# Reading an antibody interface on a Salinicola DUF968 protein, swap by swap

The target was a DUF968 domain-containing protein from Salinicola: MKRTALKRKTALTARQPMRRKSPRKREASPKPRKTDPRFRSPAYLRWVRSMPCCVCLQDATDAHHVIGLGWGLSGMGMTAPDSFAMPACRECHGDIHRDPELQRHQSDWLLQIIGYGLRQFPAGPIHDALIEARTFVMSKWEGSQ

The starting binder was an antibody Fv: VH: EVQLVESGGGLIQPGGSLRLSCAASGITISSSAMTWVRQAPGKGLEWVSVILRGGKTKYADSVKGRFTISRDNSKNTLYLQMSSLRAEDTAVYYCAREIPQHAFDVWGQGTTVTVSS VL: DIQLTQSPSFLSASVGDRVTITCRASQGIYNSLAWYQQKPGKAPNLLIYAAYRLESGVPSRFSGSGSGTEFTLTISSLQPEDFATYYCQQSQQYPFTFGQGTKLEIK

Computed backbone of the complex, before any changes:
Amino acid sequence: MKRTALKRKTALTARQPMRRKSPRKREASPKPRKTDPRFRSPAYLRWVRSMPCCVCLQDATDAHHVIGLGWGLSGMGMTAPDSFAMPACRECHGDIHRDPELQRHQSDWLLQIIGYGLRQFPAGPIHDALIEARTFVMSKWEGSQ
Amino acid sequence: EVQLVESGGGLIQPGGSLRLSCAASGITISSSAMTWVRQAPGKGLEWVSVILRGGKTKYADSVKGRFTISRDNSKNTLYLQMSSLRAEDTAVYYCAREIPQHAFDVWGQGTTVTVSS
Amino acid sequence: DIQLTQSPSFLSASVGDRVTITCRASQGIYNSLAWYQQKPGKAPNLLIYAAYRLESGVPSRFSGSGSGTEFTLTISSLQPEDFATYYCQQSQQYPFTFGQGTKLEIK
């Protein structure tokens, strides 16, 4: 049975802005070059690891970043943005890296976890990154087959 | 051609035991989660058990402790060992391949188990 | 366990009709839902998985939609071979569960 202790229970999703962006950000970086502007959030990854494994539905231990789909999000020592991570147990995480057939299903797994994430993080930088990720994945999902 | 063929069904008395087999061809069962689903006469579908790629198993509460799912990868065959059978276990038993999205894209034709005095 | 309730349980329709079958989950399952067609004496066939993805070889008149707790299977123009029983199935968590079925009959 599920517990009823929810954090979002009173949060109304009616304030889910689609493209509404906060107009302020984008301050110039004072240092020569530092980090990839790629979305990174330890808090989001911690939450991803608390969800069921996308492959076997056992408790996850890892946040698996999307690979192998030709999306240009990873490679050369860089992982995809954290908004493109999905929950995996250790065994299934290894299987995804070794099995192109499992890799083909990552877009469906991403859409699922992103959907839950939008409810878990109803506003702020994580939410904005998830909206962008969802749009990206949907554009690739519709065009792939 | 991809095919799953169940066998081993029959008439058995309550308390009895029976082993179902599901022979696969055109697919390698060790590469997928494999599942048993049953359907009582005139009723809907009921998920029974799964064996995952890594060998972990899960069971419906109604069969836990009485049924054991297993596979023999060298024979490309899935099994369901049933014991302590009850009248409510009467059904057509299907084996099915589970895709990574946890739906069943390949089904056998089914084998009938009848548990009756 | 997650219960799935289909509606209607029985549906009478004519060839060419647009048909809609609904599946409601007792809790959120995001898009972890599949649809199956079953004809008498035969195994089920997968139509739709992940709520909206059409299985290979399934005619395009079948479509799926919905997320969370409410899902719909639509047949845009009913054909004679579509008279069957339809089941939804959730895969958000074990044990997986099926709806009670919708029998679609010729009018």

The site combined a target loop, C54 to Q58, with helical residues including L102, H105, D108, Y116 and W141. At the loop, heavy-chain H102 and light-chain Y94 and F96 gathered around L57, while heavy-chain L52 lay against C56 and heavy-chain K58 hydrogen-bonded to Q58. Heavy-chain R53 met the target's D99 and L102, and heavy-chain P100 and Q101 met its H105 and D108, respectively. Light-chain Y30 rested on target Y116, and light-chain R53 on target W141.

Numbering is sequential along each chain and follows no antibody scheme. The structures and binding outcomes were all computed, with no experimental measurements behind them. Each variant was compared with the template, meaning the best design up to that point.

## 1. Light-chain N31->I

Modelled in complex with the target, the light-chain N31->I variant was seemingly a stronger binder. The asparagine in CDR-L1 had only grazed target Q112, whereas isoleucine packed against both Q112 and Y116. A branched hydrocarbon probably suited the tyrosine ring and the glutamine's methylenes better than a small amide did. The binder also shifted, and heavy-chain P100 gained a backbone hydrogen bond to target W109, so the benefit may not have been entirely local. This variant became the template.

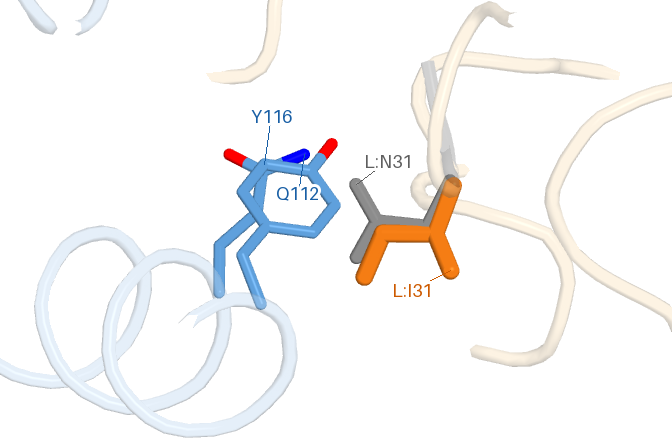
Light-chain N31->I beside target Q112 and Y116, with the old binder laid onto the new pose, the old side chain gray, the new one orange and target residues blue. These views use one predicted model apiece and draw its polar contacts as dashes; the description keeps to bonds found in a majority of the models.

## 2. Heavy-chain R53->F

With heavy-chain R53->F, affinity was predicted to fall sharply. This CDR-H2 arginine had formed a salt bridge with target D99 and leaned on L102. After the swap, the binder could not be placed with confidence. Phenylalanine could in principle pack against a leucine, but it cannot pair with a carboxylate, so the missing charge was a likely cause. The template kept its arginine.

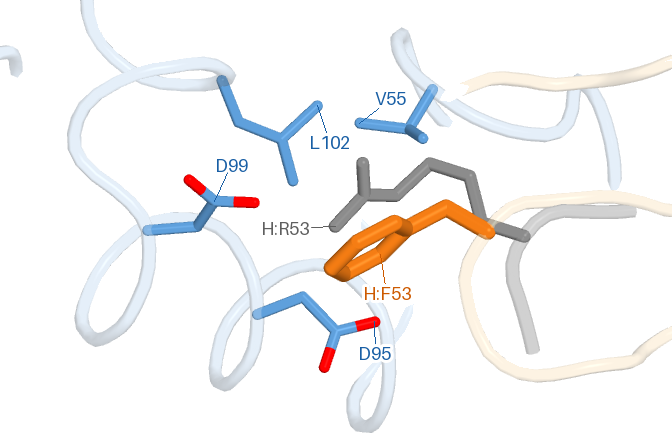
Heavy-chain R53->F with target V55, D95, D99 and L102.

## 3. Heavy-chain P100->S

With heavy-chain P100->S, the modelled complex seemed more loosely bound. Proline in CDR-H3 had nestled against target H105 and W109, with its backbone hydrogen-bonded to W109. In a shifted pose, serine kept the H105 contact and found a hydrogen bond to D108, but lost hold of W109. The new polar contact apparently did not make up for the tryptophan contacts, or perhaps for the rigidity proline gives a loop. The swap was dropped.

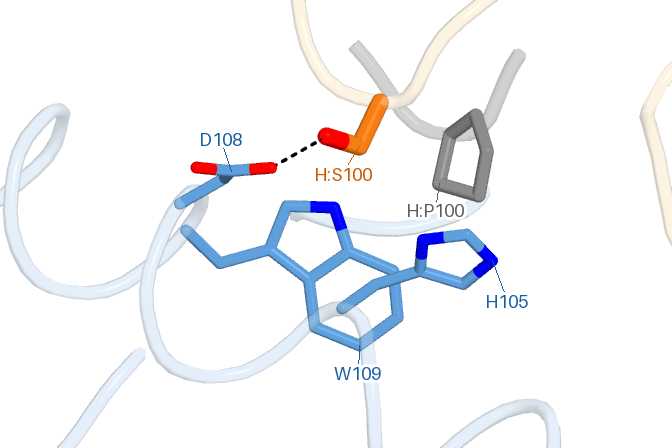
Heavy-chain P100->S with target H105, D108 and W109.

## 4. Light-chain S32->E

The predicted interface after light-chain S32->E was plausibly much less stable. The CDR-L1 serine had hydrogen-bonded to target Y116, and the glutamate variant had no reliable binding arrangement. A longer, charged side chain may have been hard to accommodate where a small hydroxyl had fitted. Serine stayed.

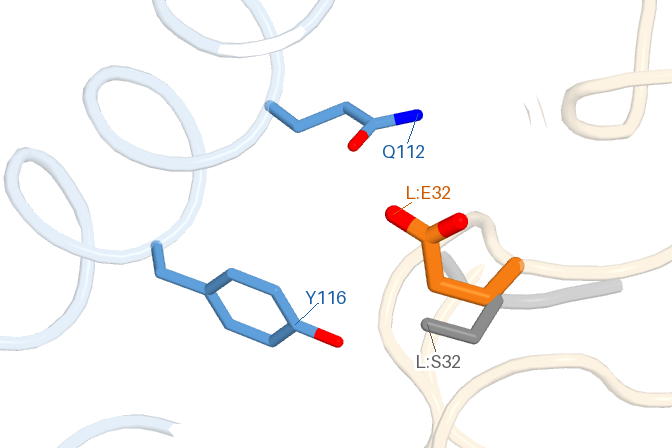
Light-chain S32->E with target Q112 and Y116.

## 5. Light-chain Y30->R

The light-chain Y30->R variant showed far poorer predicted binding. In the template, this CDR-L1 tyrosine lay against target Y116. With arginine, the binder's position became uncertain, leaving no new contacts to interpret. Trading a broad aromatic surface for a flexible, charged chain probably undermined the packing between the two tyrosines. The template was unchanged.

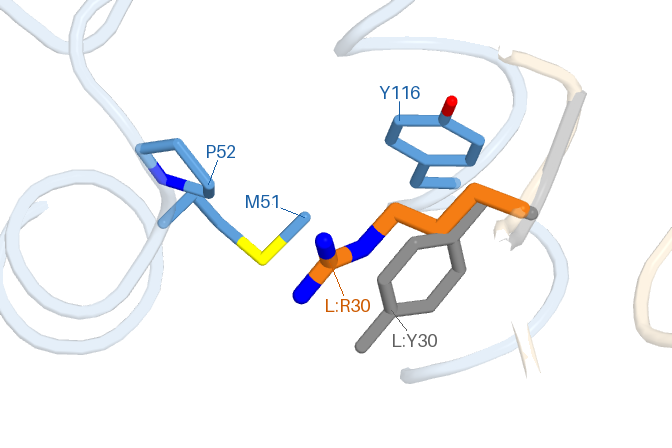
Light-chain Y30->R laid onto the earlier design's pose, with target M51, P52 and Y116.

## 6. Light-chain S91->Y

Modelled with the target, the light-chain S91->Y variant appeared to be a much weaker binder. Serine in CDR-L3 had only brushed target L57, and tyrosine yielded no trustworthy pose. Losing so faint a contact hardly explained the result. The large ring may instead have crowded the interface or neighboring binder loops, since a light contact need not mean there is room to spare. The swap was discarded.

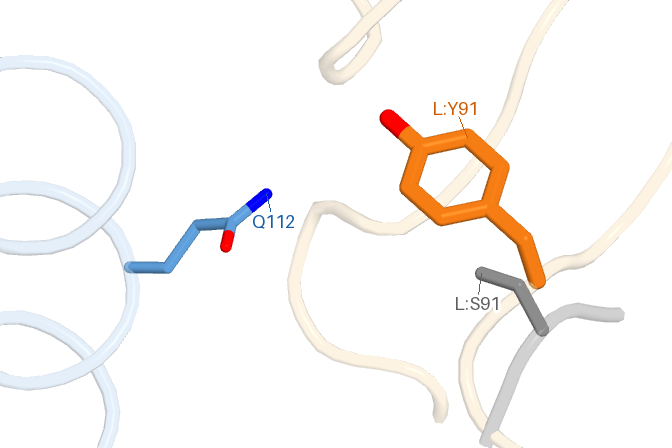
Light-chain S91->Y with target Q112.

## 7. Light-chain Y30->M

In the case of light-chain Y30->M, affinity was expected to decrease. The pose moved, and methionine only skimmed target Y116 and R119, where tyrosine had packed against Y116. The loss was milder than with arginine, which suggested that a nonpolar chain was easier to tolerate here but still no substitute for a flat ring. Tyrosine was retained.

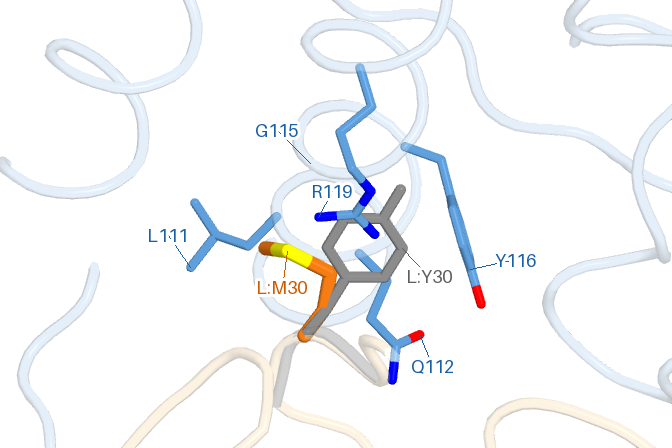
Light-chain Y30->M with target L111, Q112, G115, Y116 and R119, the old binder laid onto the new pose.

## 8. Light-chain Y49->R

With light-chain Y49->R, the computed complex seemed less tightly held. This framework tyrosine had made only glancing contact with target D108. Although arginine can pair with aspartate, it formed no lasting contact with the target. The contacts said little about the loss, though the tyrosine may have supported nearby binder loops. The template stayed as it was.

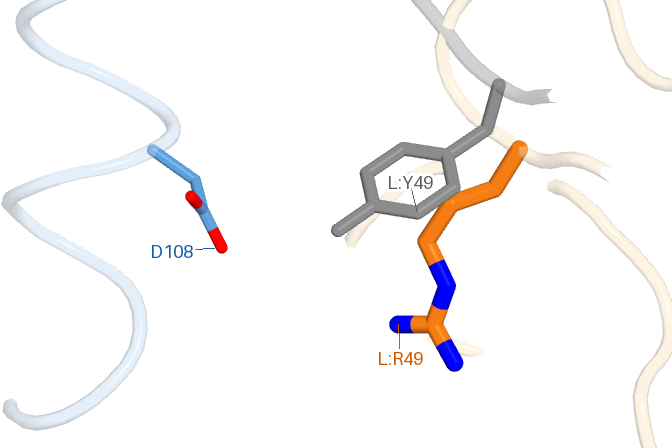
Light-chain Y49->R with target D108.

## 9. Light-chain F96->R

After light-chain F96->R, the modelled interface was plausibly far less stable. The CDR-L3 phenylalanine had been part of the cluster around target L57, and the arginine variant could not be positioned reliably. A leucine side chain offers nothing to offset the cost of burying a charge, which probably made arginine a poor partner. The swap was not kept.

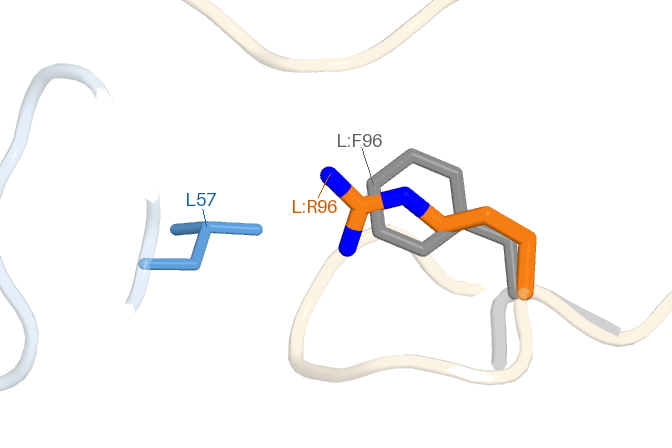
Light-chain F96->R laid onto the earlier design's pose, with target L57.

## 10. Light-chain S32->R

The light-chain S32->R variant showed much poorer computed binding. Where serine had hydrogen-bonded to target Y116, arginine left the whole binding geometry in doubt. Both charges had now fared badly here, so the problem was more likely bulk, or burying any charge, than the sign of the charge. Serine again remained.

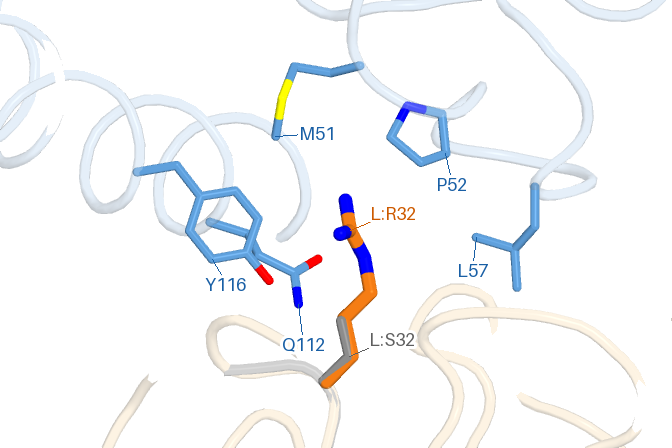
Light-chain S32->R laid onto the earlier design's pose, with target M51, P52, L57, Q112 and Y116.

## 11. Light-chain Y94->L

In the modelled complex, the light-chain Y94->L variant was seemingly a far weaker binder. The CDR-L3 tyrosine had rested against target L57, and no convincing pose emerged with leucine. Since leucine is hydrophobic, nonpolar character alone appeared insufficient, and the ring's reach and shape probably mattered. The template kept tyrosine.

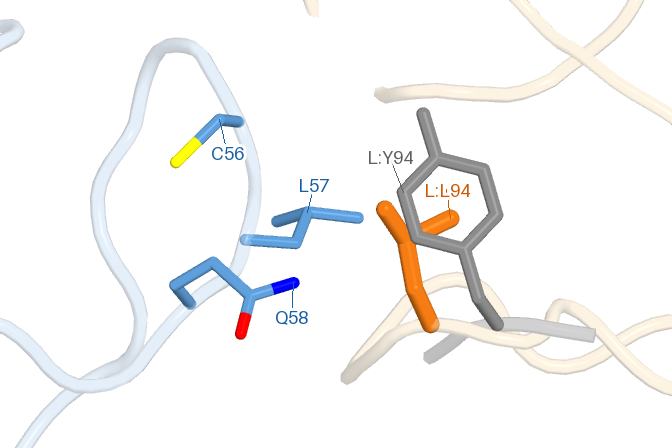
Light-chain Y94->L with target C56, L57 and Q58.

## 12. Heavy-chain G54->H

With heavy-chain G54->H, affinity was predicted to rise sharply. Glycine in CDR-H2 had scarcely reached target E91. Histidine packed against E91 and hydrogen-bonded to D95, and a polar ring able to donate hydrogen bonds was plausibly a good match for this acidic helical patch.

The pose shifted too. Heavy-chain K56 gained packing and a hydrogen bond with target Q58, and heavy-chain Q101 came to rest against target H105, all of which may have contributed. This variant, still carrying light-chain I31, became the template.

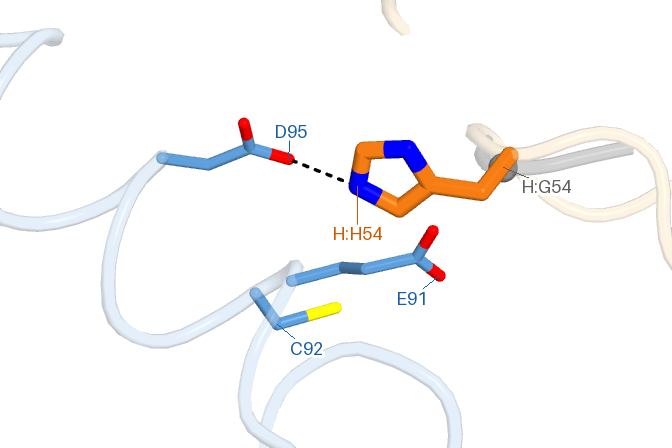
Heavy-chain G54->H with target E91, C92 and D95, the old binder laid onto the new pose.

## 13. Light-chain R53->I

With light-chain R53->I, the predicted complex seemed much more loosely bound. In the current template, this CDR-L2 arginine lay against target W141 and formed a salt bridge with D108. Isoleucine preserved the W141 contact in a shifted pose but could not replace the salt bridge, pointing to the charge pair as the likely loss. Arginine stayed.

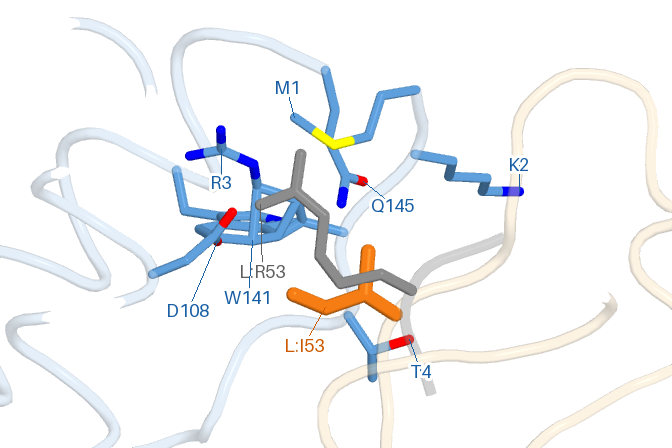
Light-chain R53->I with target residues including D108, W141 and Q145.

## 14. Heavy-chain Q101->S

The modelled interface after heavy-chain Q101->S was plausibly more stable. Glutamine in CDR-H3 had packed against and hydrogen-bonded to target H105 and D108. Serine gave up the packing on H105, kept the other interactions and added a backbone hydrogen bond to H105.

As the pose adjusted, heavy-chain I99 met target H105, heavy-chain P100 met target L102, and light-chain I29 gained a backbone hydrogen bond to target Q112. The shorter side chain may have let the binder settle closer while satisfying the same polar partners. The swap joined the template.

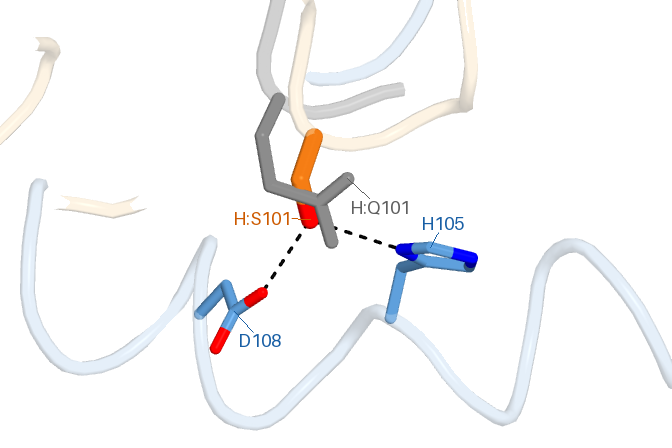
Heavy-chain Q101->S with target H105 and D108.

## 15. Heavy-chain R53->A

The heavy-chain R53->A variant showed far poorer predicted binding. By now the arginine's salt bridge was with target D95 rather than D99, and it packed against D95 and L102. Alanine made no persistent contact. Heavy-chain L52 gained contact with target C56, but heavy-chain I99 lost target H105, and heavy-chain S101 lost its backbone bond to H105 and its packing on D108.

Together with the phenylalanine result, this suggested a need for arginine's combination of reach and charge, which may also have helped seat CDR-H3. The swap was discarded.

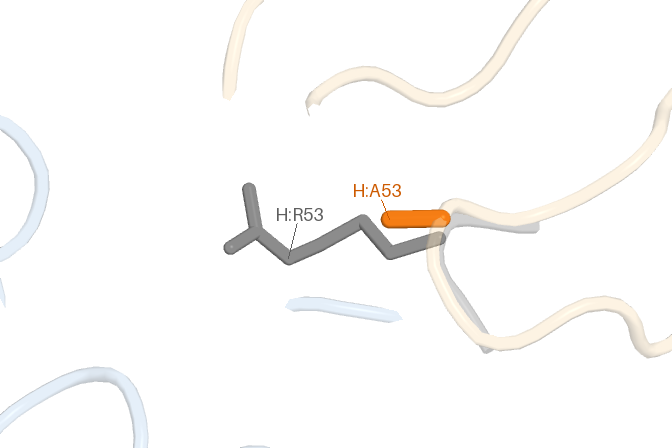
Heavy-chain R53->A, the old binder laid onto the new pose, with no target residue close enough to be drawn.

## 16. Light-chain F96->Y

Modelled with the target, the light-chain F96->Y variant seemed about as strong a binder as the template. The pose shifted, but tyrosine lay against target L57 as phenylalanine had. Set beside the arginine result, this suggested that the ring supplied the useful contact and the hydroxyl was merely tolerated. The template kept phenylalanine.

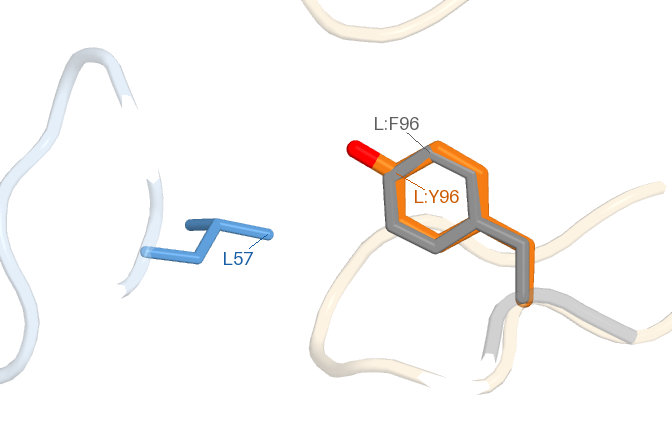
Light-chain F96->Y with target L57.

## The final design

The best design was variant 14, combining light-chain N31->I + heavy-chain G54->H + heavy-chain Q101->S. It was predicted to bind far better than the starting Fv, and its interface was modelled with confidence.

Its sequence was: VH: EVQLVESGGGLIQPGGSLRLSCAASGITISSSAMTWVRQAPGKGLEWVSVILRHGKTKYADSVKGRFTISRDNSKNTLYLQMSSLRAEDTAVYYCAREIPSHAFDVWGQGTTVTVSS VL: DIQLTQSPSFLSASVGDRVTITCRASQGIYISLAWYQQKPGKAPNLLIYAAYRLESGVPSRFSGSGSGTEFTLTISSLQPEDFATYYCQQSQQYPFTFGQGTKLEIK

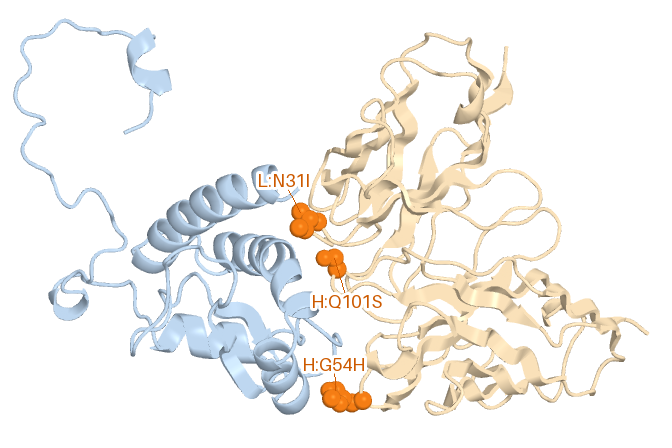
The whole final complex, with the target pale blue, the binder pale orange and side chains that differ from the start as orange spheres.

## What this target wants from a binder

At the target's acidic residues, the predictions favored well-placed cations and hydrogen-bond donors. Heavy-chain R53 and H54 served the E91 and D95 patch, while light-chain R53 paired with target D108 and rested on W141. Along the target's L102 to W109 stretch, they favored proline at heavy-chain 100 followed by a small, polar serine at 101.

Around target Q112 and Y116, the preferred light-chain pattern was an aromatic ring at 30, a branched hydrophobic residue at 31 and a small hydroxyl at 32. Target L57 was best served by light-chain aromatics: tyrosine at 94 and either phenylalanine or tyrosine at 96. Heavy-chain H102 and K58 also held that loop, though neither was varied.

The predictions argued against replacing either chain's R53 with a nonpolar residue, removing the contacting rings, introducing charge at light-chain 30, 32, 49 or 96, and putting bulky residues in place of light-chain S32 or S91. They favored adding contact at light-chain 31 and heavy-chain 54 while leaving the salt-bridging and aromatic residues in place.